The target is a putative nucleic acid-binding protein from Acidobacteriota: MLVTSDTSPISNLAITDRLNLLRTQFGEIWIPGAVDNELGNLRHPSALASIRQALQEGWVKLCPVRGSRVVALLASGLDLGEAEAIALSVELSADWLLLDERAGRSVAEHAGIRVTGVLGILLRAKQRGQISVVKPELEALRRRARFFIASRLEEQILRSSGE

The starting design is a 67-residue minibinder: MKKKKKKKLIKMLELLIEFFKEYFEEIKESKDEDDLKEILKEILIIIKVFLAIFEDDDDDDDDDEFI

The predicted pose of the binder on its target:
């Protein structure tokens, strides 16, 4: 299984001390140069330390995008991190792209790439027994990562998890 | 809305035309089948991505489910 990631799922999970869920669910994660740069600028010392450790341990891997033309086309409508993450996903024939933003998700799906985000990762973690309760994790995302979760979406996630 | 989408499409097509001129030169310079295959793979990716961007260009993205 080959998995690529944008910045947001990695940073959100690192900020909430759940970065290990990525390793457990996906094994190895590939990131492009723009994502590596954004993560390096994270203003959260413990999250940055855990991301750097994941890179040092080799389960998060930097893979620069080769297709600069593909990136240029995508960047006309997406930020550079998303553009490079999608371009890398197509170059590597990734099974999954980890992405939280709606615009990038839609483009990736039209390009034939399956997409999941931090909320899907938490739901699967509950279903697989990797976490015992989802609701505290959603609260941690809102409070510590400042991640917005609409009330309707939260209700849907809690129902799906049996909470 | 038609005018805004047409403007965006024209910009993207101008970019694609420039890319295809570059691909044509690379094809003329290719020395073996492996080089040619790599160029053709990139061309396929460029077209696939262009279509994905063009199809995504809807106004209504507020109602999407996101898990």

The site is mostly helical. Target Val70, Leu73 and Leu74 form a nonpolar patch, with Arg69 on one side and Val90, Val107, His110 and Ala111 nearby. The binder lays two helices over this surface, and its acidic tail reaches toward target Arg105 and Leu153. All structures and outcomes here are computed, with no experimental confirmation. Each round starts from the working design, the best so far.

Round 1 makes the substitution I46M in the binder's second helix, where Ile46 rests against target Arg69 and Val70. Predicted binding is stronger, and the substitution is kept. Met46 holds both contacts and also reaches target Leu73, so its longer, flexible side chain probably covers more of the patch.

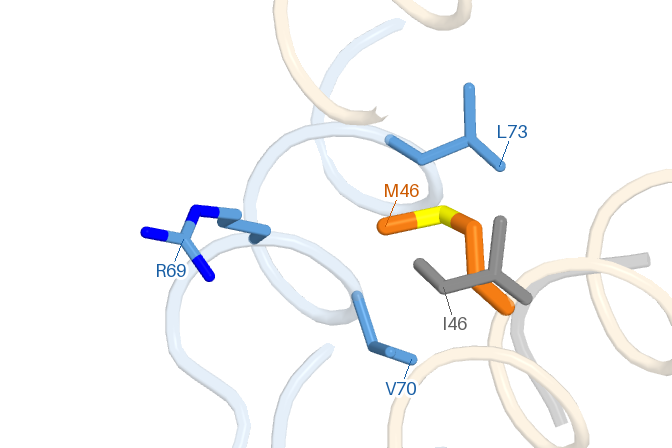
I46M beside target Arg69, Val70 and Leu73, with the old side chain gray, the new one orange and target residues blue. These views use one predicted model apiece and draw its polar contacts as dashes; the text goes by what most predictions agree on, which may be fewer bonds.

Round 2 tries I17K+I45N+E55K+D59E. Ile45 touches target Val70, Val90 and Glu91, Glu55 lies against target His110, and Ile17 and Asp59 have no steady partner. Predicted affinity rises, and all four enter the working design. Asn45 retains only Val90, Lys55 stays on His110, and binder Lys48 loses its hydrogen bond to the backbone of target Ala111. These contacts do not explain the gain.

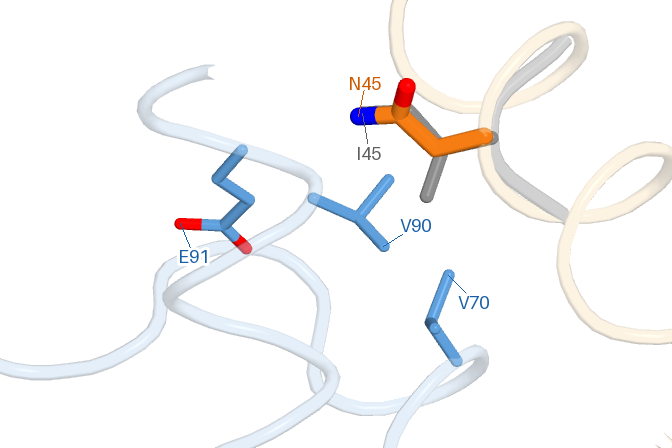
I45N with target Val70, Val90 and Glu91.

Round 3 tests L15Q+F19H+D56R+I67T. Leu15, Phe19 and Ile67 touch target Leu73, Arg69 and Arg105 respectively, while Asp56 hydrogen-bonds to target Ser106. Computed binding goes down, and the set is dropped. Gln15 adds a hydrogen bond to the backbone of target Ala72 and His19 stays on Arg69, but Arg56 lacks the Ser106 bond and Thr67 disengages. Trading nonpolar side chains for polar ones may cost more than the new bond returns.

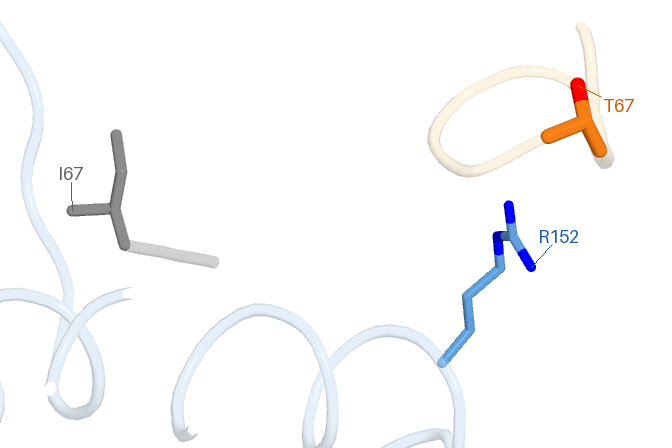
I67T with target Arg152, the old binder laid onto the new pose.

Round 4 combines M46Q+F50Q+A52E+K55Y. Met46 covers target Arg69, Val70 and Leu73, the last of which Phe50 grazes. Ala52 sits against target Val107, His110 and Ala111, and Lys55 also meets His110. Predicted affinity falls sharply, so the working design stands. The variant has no reliable placement to inspect, though forcing a charged glutamate into alanine's small space is a plausible cause.

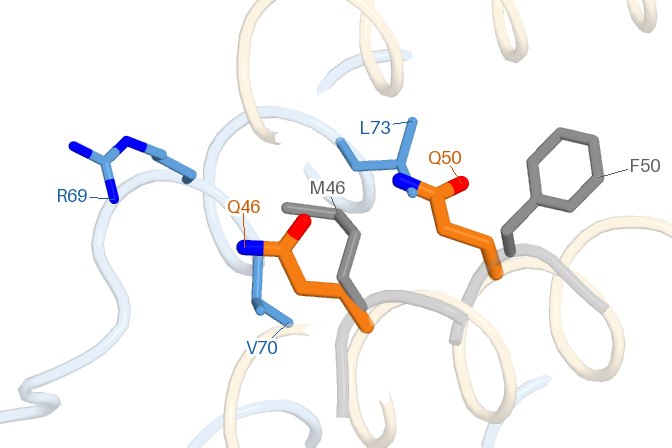
M46Q+F50Q laid onto the earlier pose, with target Arg69, Val70 and Leu73.

Round 5 brings F19I+E22W+E26A+D57N. Phe19 leans on target Arg69, Glu22 and Glu26 form salt bridges with it, and Asp57 has no lasting contact. Predicted binding is much weaker, and nothing is kept. Ile19 and Trp22 still touch Arg69, but the salt bridges from this helix are gone, suggesting that bulk cannot replace charge pairing here.

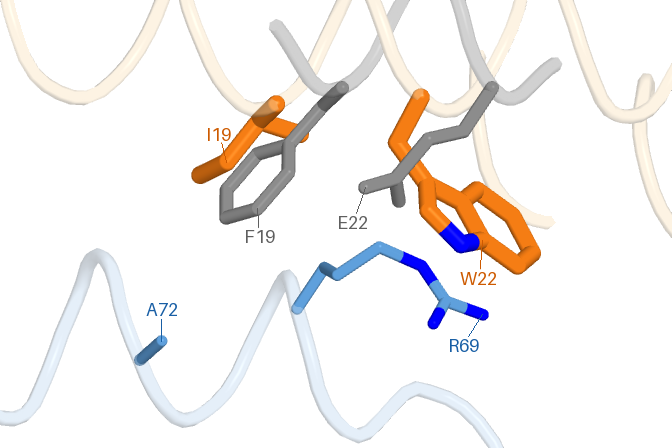
F19I+E22W with target Arg69 and Ala72.

Round 6 makes D63A at a tail position with no steady target contact. Predicted affinity is essentially unchanged, and Asp63 stays. Ala63 finds no partner either, which probably explains the indifference.

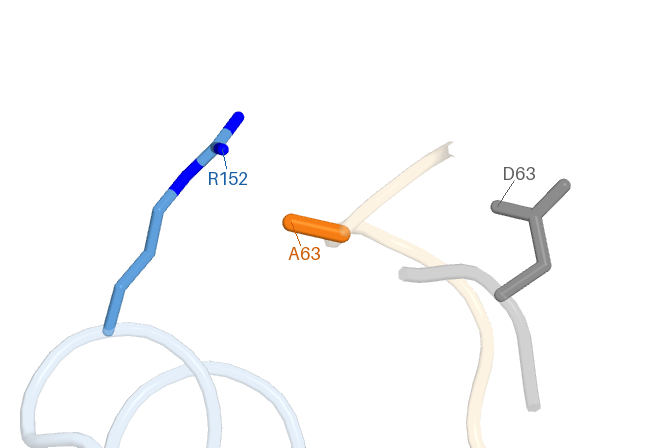
D63A with target Arg152, the old binder laid onto the new pose.

In round 7, D56Q replaces the aspartate that bonds to target Ser106 and touches Val107. Computed binding holds about level, so the substitution is not adopted. Gln56 keeps Val107 without the hydrogen bond, while the tail's end gains contacts with target Arg105 and Ile157. The bond may be worth little, or the rearrangement may offset its loss.

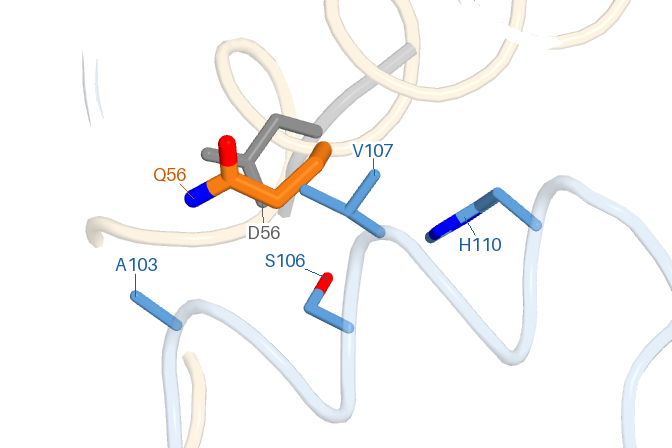
D56Q with target Ala103, Ser106, Val107 and His110.

Round 8 tries M12K+L15F+K41R+M46F. Met12, Leu15 and Met46 converge on target Leu73, and Lys41 brushes target Glu91. Predicted affinity decreases greatly, and the set is discarded. Both phenylalanines keep their predecessors' contacts, whereas Lys12 and Arg41 make no steady ones. Lost nonpolar cover at position 12, or crowding by the rings, could be responsible.

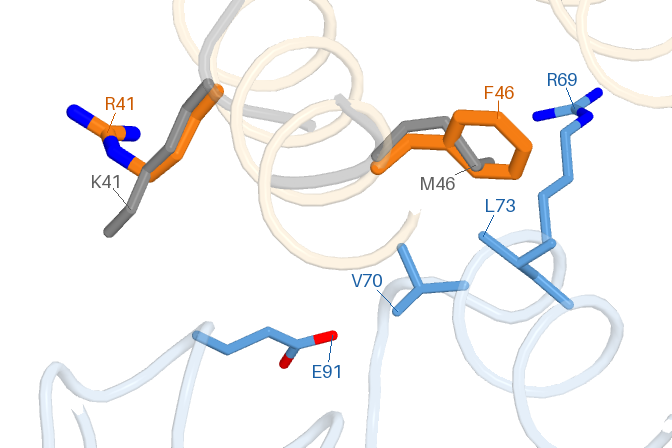
M46F+K41R with target Arg69, Val70, Leu73 and Glu91.

Round 9 tests F19H+E38I+N45Q+E65S. Phe19 rests on target Arg69, Glu38 pairs with target Arg66, Asn45 touches target Val90, and Glu65 skims target Arg105. Computed binding goes down steeply, leaving the working design as it was. His19 stays on Arg69, Gln45 adds target Glu91, and Ser65 makes a backbone hydrogen bond with Arg105, but Ile38 loses the salt bridge. That loss may matter, as may F19H, which also appears in round 3; neither is isolated.

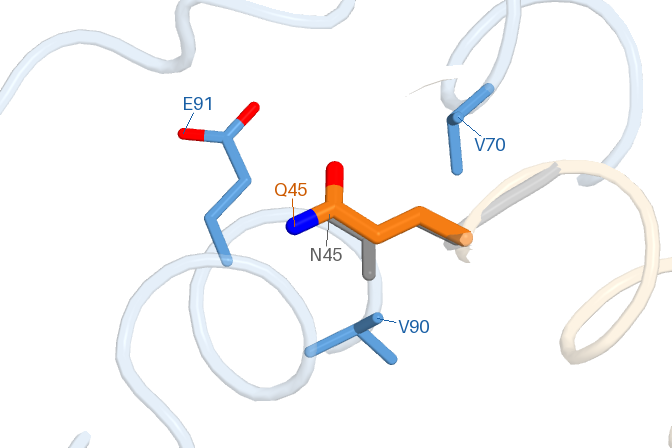
N45Q with target Val70, Val90 and Glu91.

Round 10 makes V49L, where Val49 nestles against target Val70 and Leu74. Predicted binding is weaker, so valine remains. Leu49 keeps Leu74 but exchanges Val70 for target Val90. The longer side chain seems to fit this hollow less well, although it too is nonpolar.

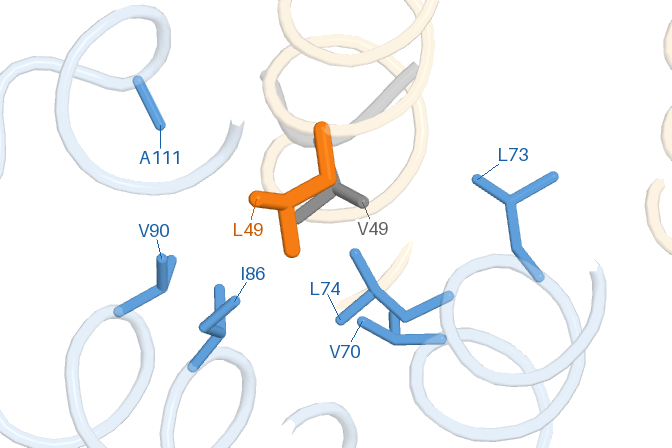
V49L among target Val70, Leu73, Leu74 and Val90.

Round 11, E42R, reverses the charge of a glutamate that forms a salt bridge with target Arg69. Predicted affinity falls a long way, and Glu42 is retained. Arg42 sits near the like charge of target Arg66, which loses its bridge to binder Glu38, and binder Met46 comes off target Arg69 and Val70. Repulsion in place of attraction likely unsettles the neighboring packing too.

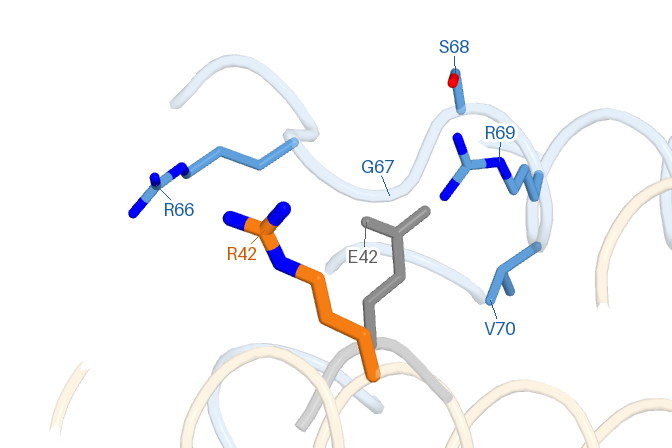
E42R with target Arg66, Arg69 and Val70.

Round 12 combines K8I+M46V+I53S+F66S. Lys8 has no steady contact, Met46 covers target Arg69, Val70 and Leu73, Ile53 meets target Leu73 and Leu74, and Phe66 lies among target Leu123, Leu153, Gln156 and Ile157. Predicted affinity increases, making this the working design.

The binder shifts its pose, and Val46, Ser53 and Ser66 make only glancing contacts. In the first helix, however, Ile8 settles on target Ser76 and Gly77, Met12 gains Ser76, and Leu16 gains Leu73. Closer engagement of that helix plausibly outweighs the losses, which include the bridge from binder Glu38 to target Arg66. No single substitution can take the credit.

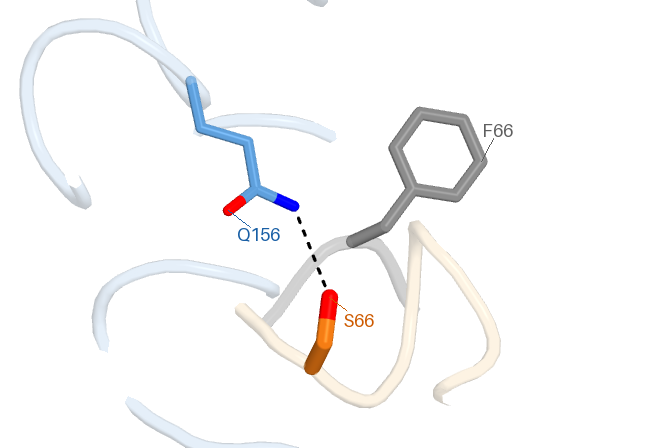
F66S with target Gln156, the old binder laid onto the new pose.

Round 13 brings F19V+A52N+E65R+I67V. Phe19 touches target Arg69, Ala52 fits against target Val107, His110 and Ala111, Ile67 meets target Gly120 and Ile157, and Glu65 has no regular partner. Predicted binding is far weaker, and the set is rejected. No dependable pose emerges. As in round 4, Ala52 gives way to something larger and polar, hinting at a size limit, though losing the Phe19 ring may contribute.

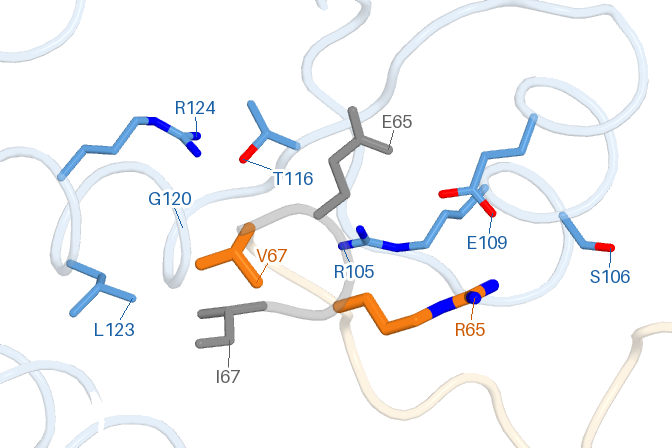
I67V+E65R laid onto the earlier pose, with target residues including Arg105, Gly120 and Leu123.

Round 14 makes D58G, at a tail aspartate with no lasting hold on the target. Computed binding hardly moves, and Asp58 stays. Gly58 is likewise unengaged, so this side chain probably adds little.

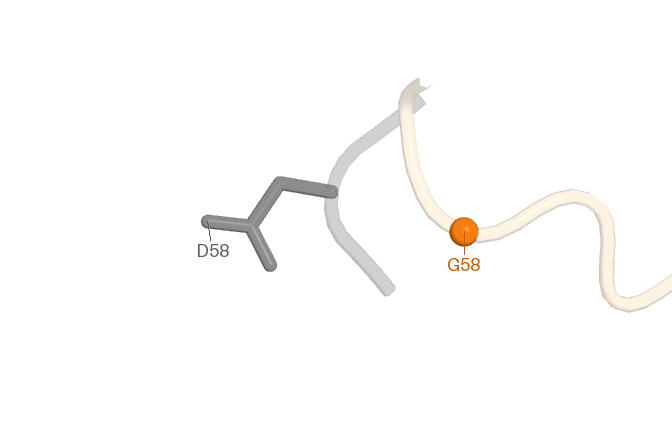
D58G, the old binder laid onto the new pose, with no target residue near enough to draw.

Round 15 tries L16I+F50Y+E65R+I67L. Leu16 presses on target Leu73 and Phe50 grazes it, Glu65 is unengaged, and Ile67 touches target Gly120 and Ile157. Predicted affinity decreases, and none is carried forward. Ile16 and Tyr50 keep the old contacts and Arg65 brushes target Gln156, but Leu67 loses Ile157 and binder Met12 leaves target Ser76. Small changes of shape may loosen the fit in both regions.

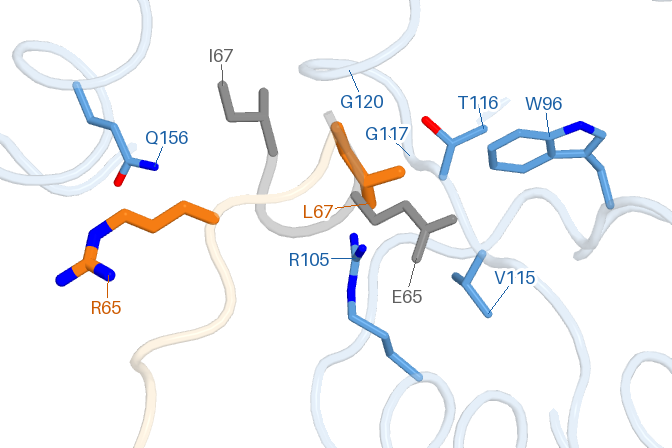
I67L+E65R with target residues including Arg105, Gly120 and Gln156.

Round 16 tests V49A on the valine that still contacts target Val70 and Leu74. Computed binding goes down sharply, and Val49 is kept. The variant cannot be placed with confidence, but alanine probably leaves the hollow underfilled. Together with round 10, this suggests a narrow size preference.

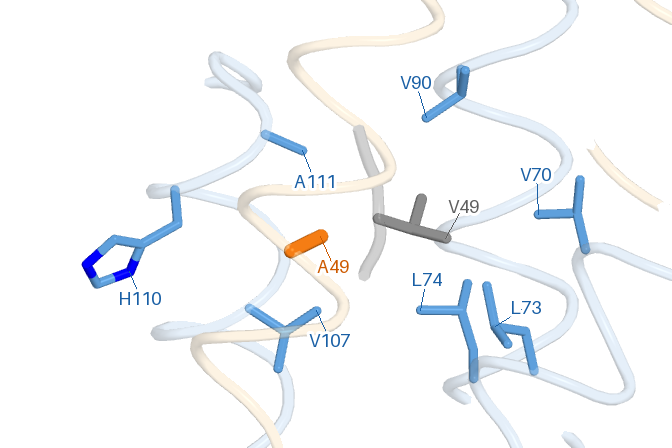
V49A among target Val70, Leu73, Leu74, Val90 and Val107.

Round 17 returns to D56Q, with Asp56 now only skimming target His110. Predicted affinity stays about the same, and the working design is unchanged. Gln56 lightly brushes target Ala103, Ser106, Val107 and His110, apparently too loosely to matter.

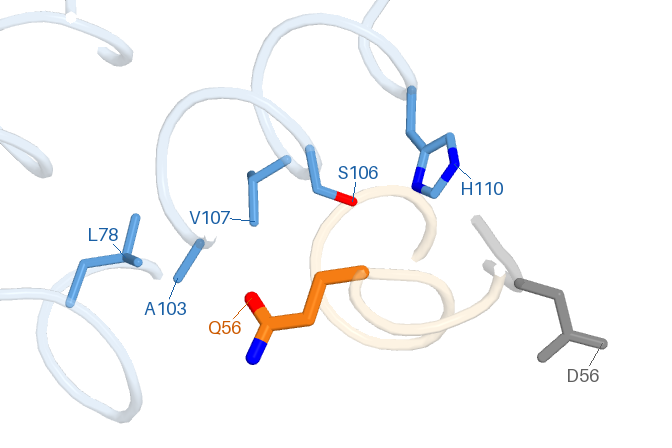
D56Q with target Ala103, Ser106, Val107 and His110, the old binder laid onto the new pose.

The best design overall is the one from round 12: MKKKKKKILIKMLELLKEFFKEYFEEIKESKDEDDLKEILKEILNVIKVFLASFKDDDEDDDDDESI

It differs from the start by K8I+I17K+I45N+I46V+I53S+E55K+D59E+F66S. Its predicted binding is far stronger, and its interface is modelled with confidence.

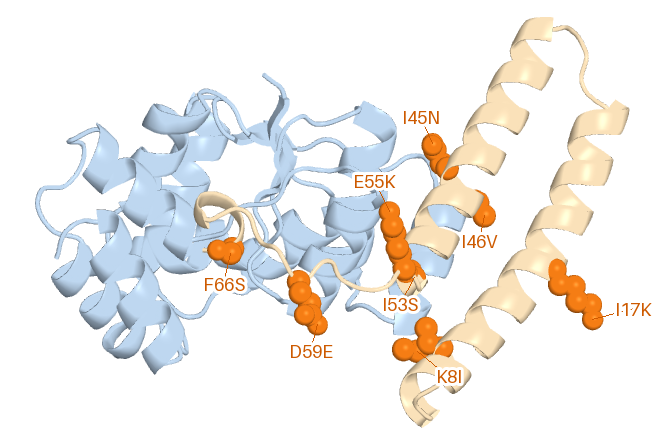
The final complex, with the target pale blue, the binder pale orange and side chains that differ from the start as orange spheres.

The predictions favor a binder that surrounds target Arg69 with acidic side chains and covers the adjoining patch with nonpolar ones of matching size. The clearest evidence, from single substitutions, supports binder Glu42 opposite Arg69 and binder Val49 against target Val70 and Leu74. Grouped substitutions more tentatively support binder Glu22, Glu26 and Phe19 around Arg69, and nonpolar Ile8, Met12, Leu15 and Leu16 along target Leu73, Ser76 and Gly77. They also point to a small Ala52 against target Val107, His110 and Ala111, and to Ile67 near target Ile157.

Binder positions 56, 58 and 63 tolerate the substitutions tried. The predictions argue against positive charge at position 42, against enlarging or shrinking Val49 and, less certainly, against larger polar residues at position 52 or polar replacements on the first helix's nonpolar face.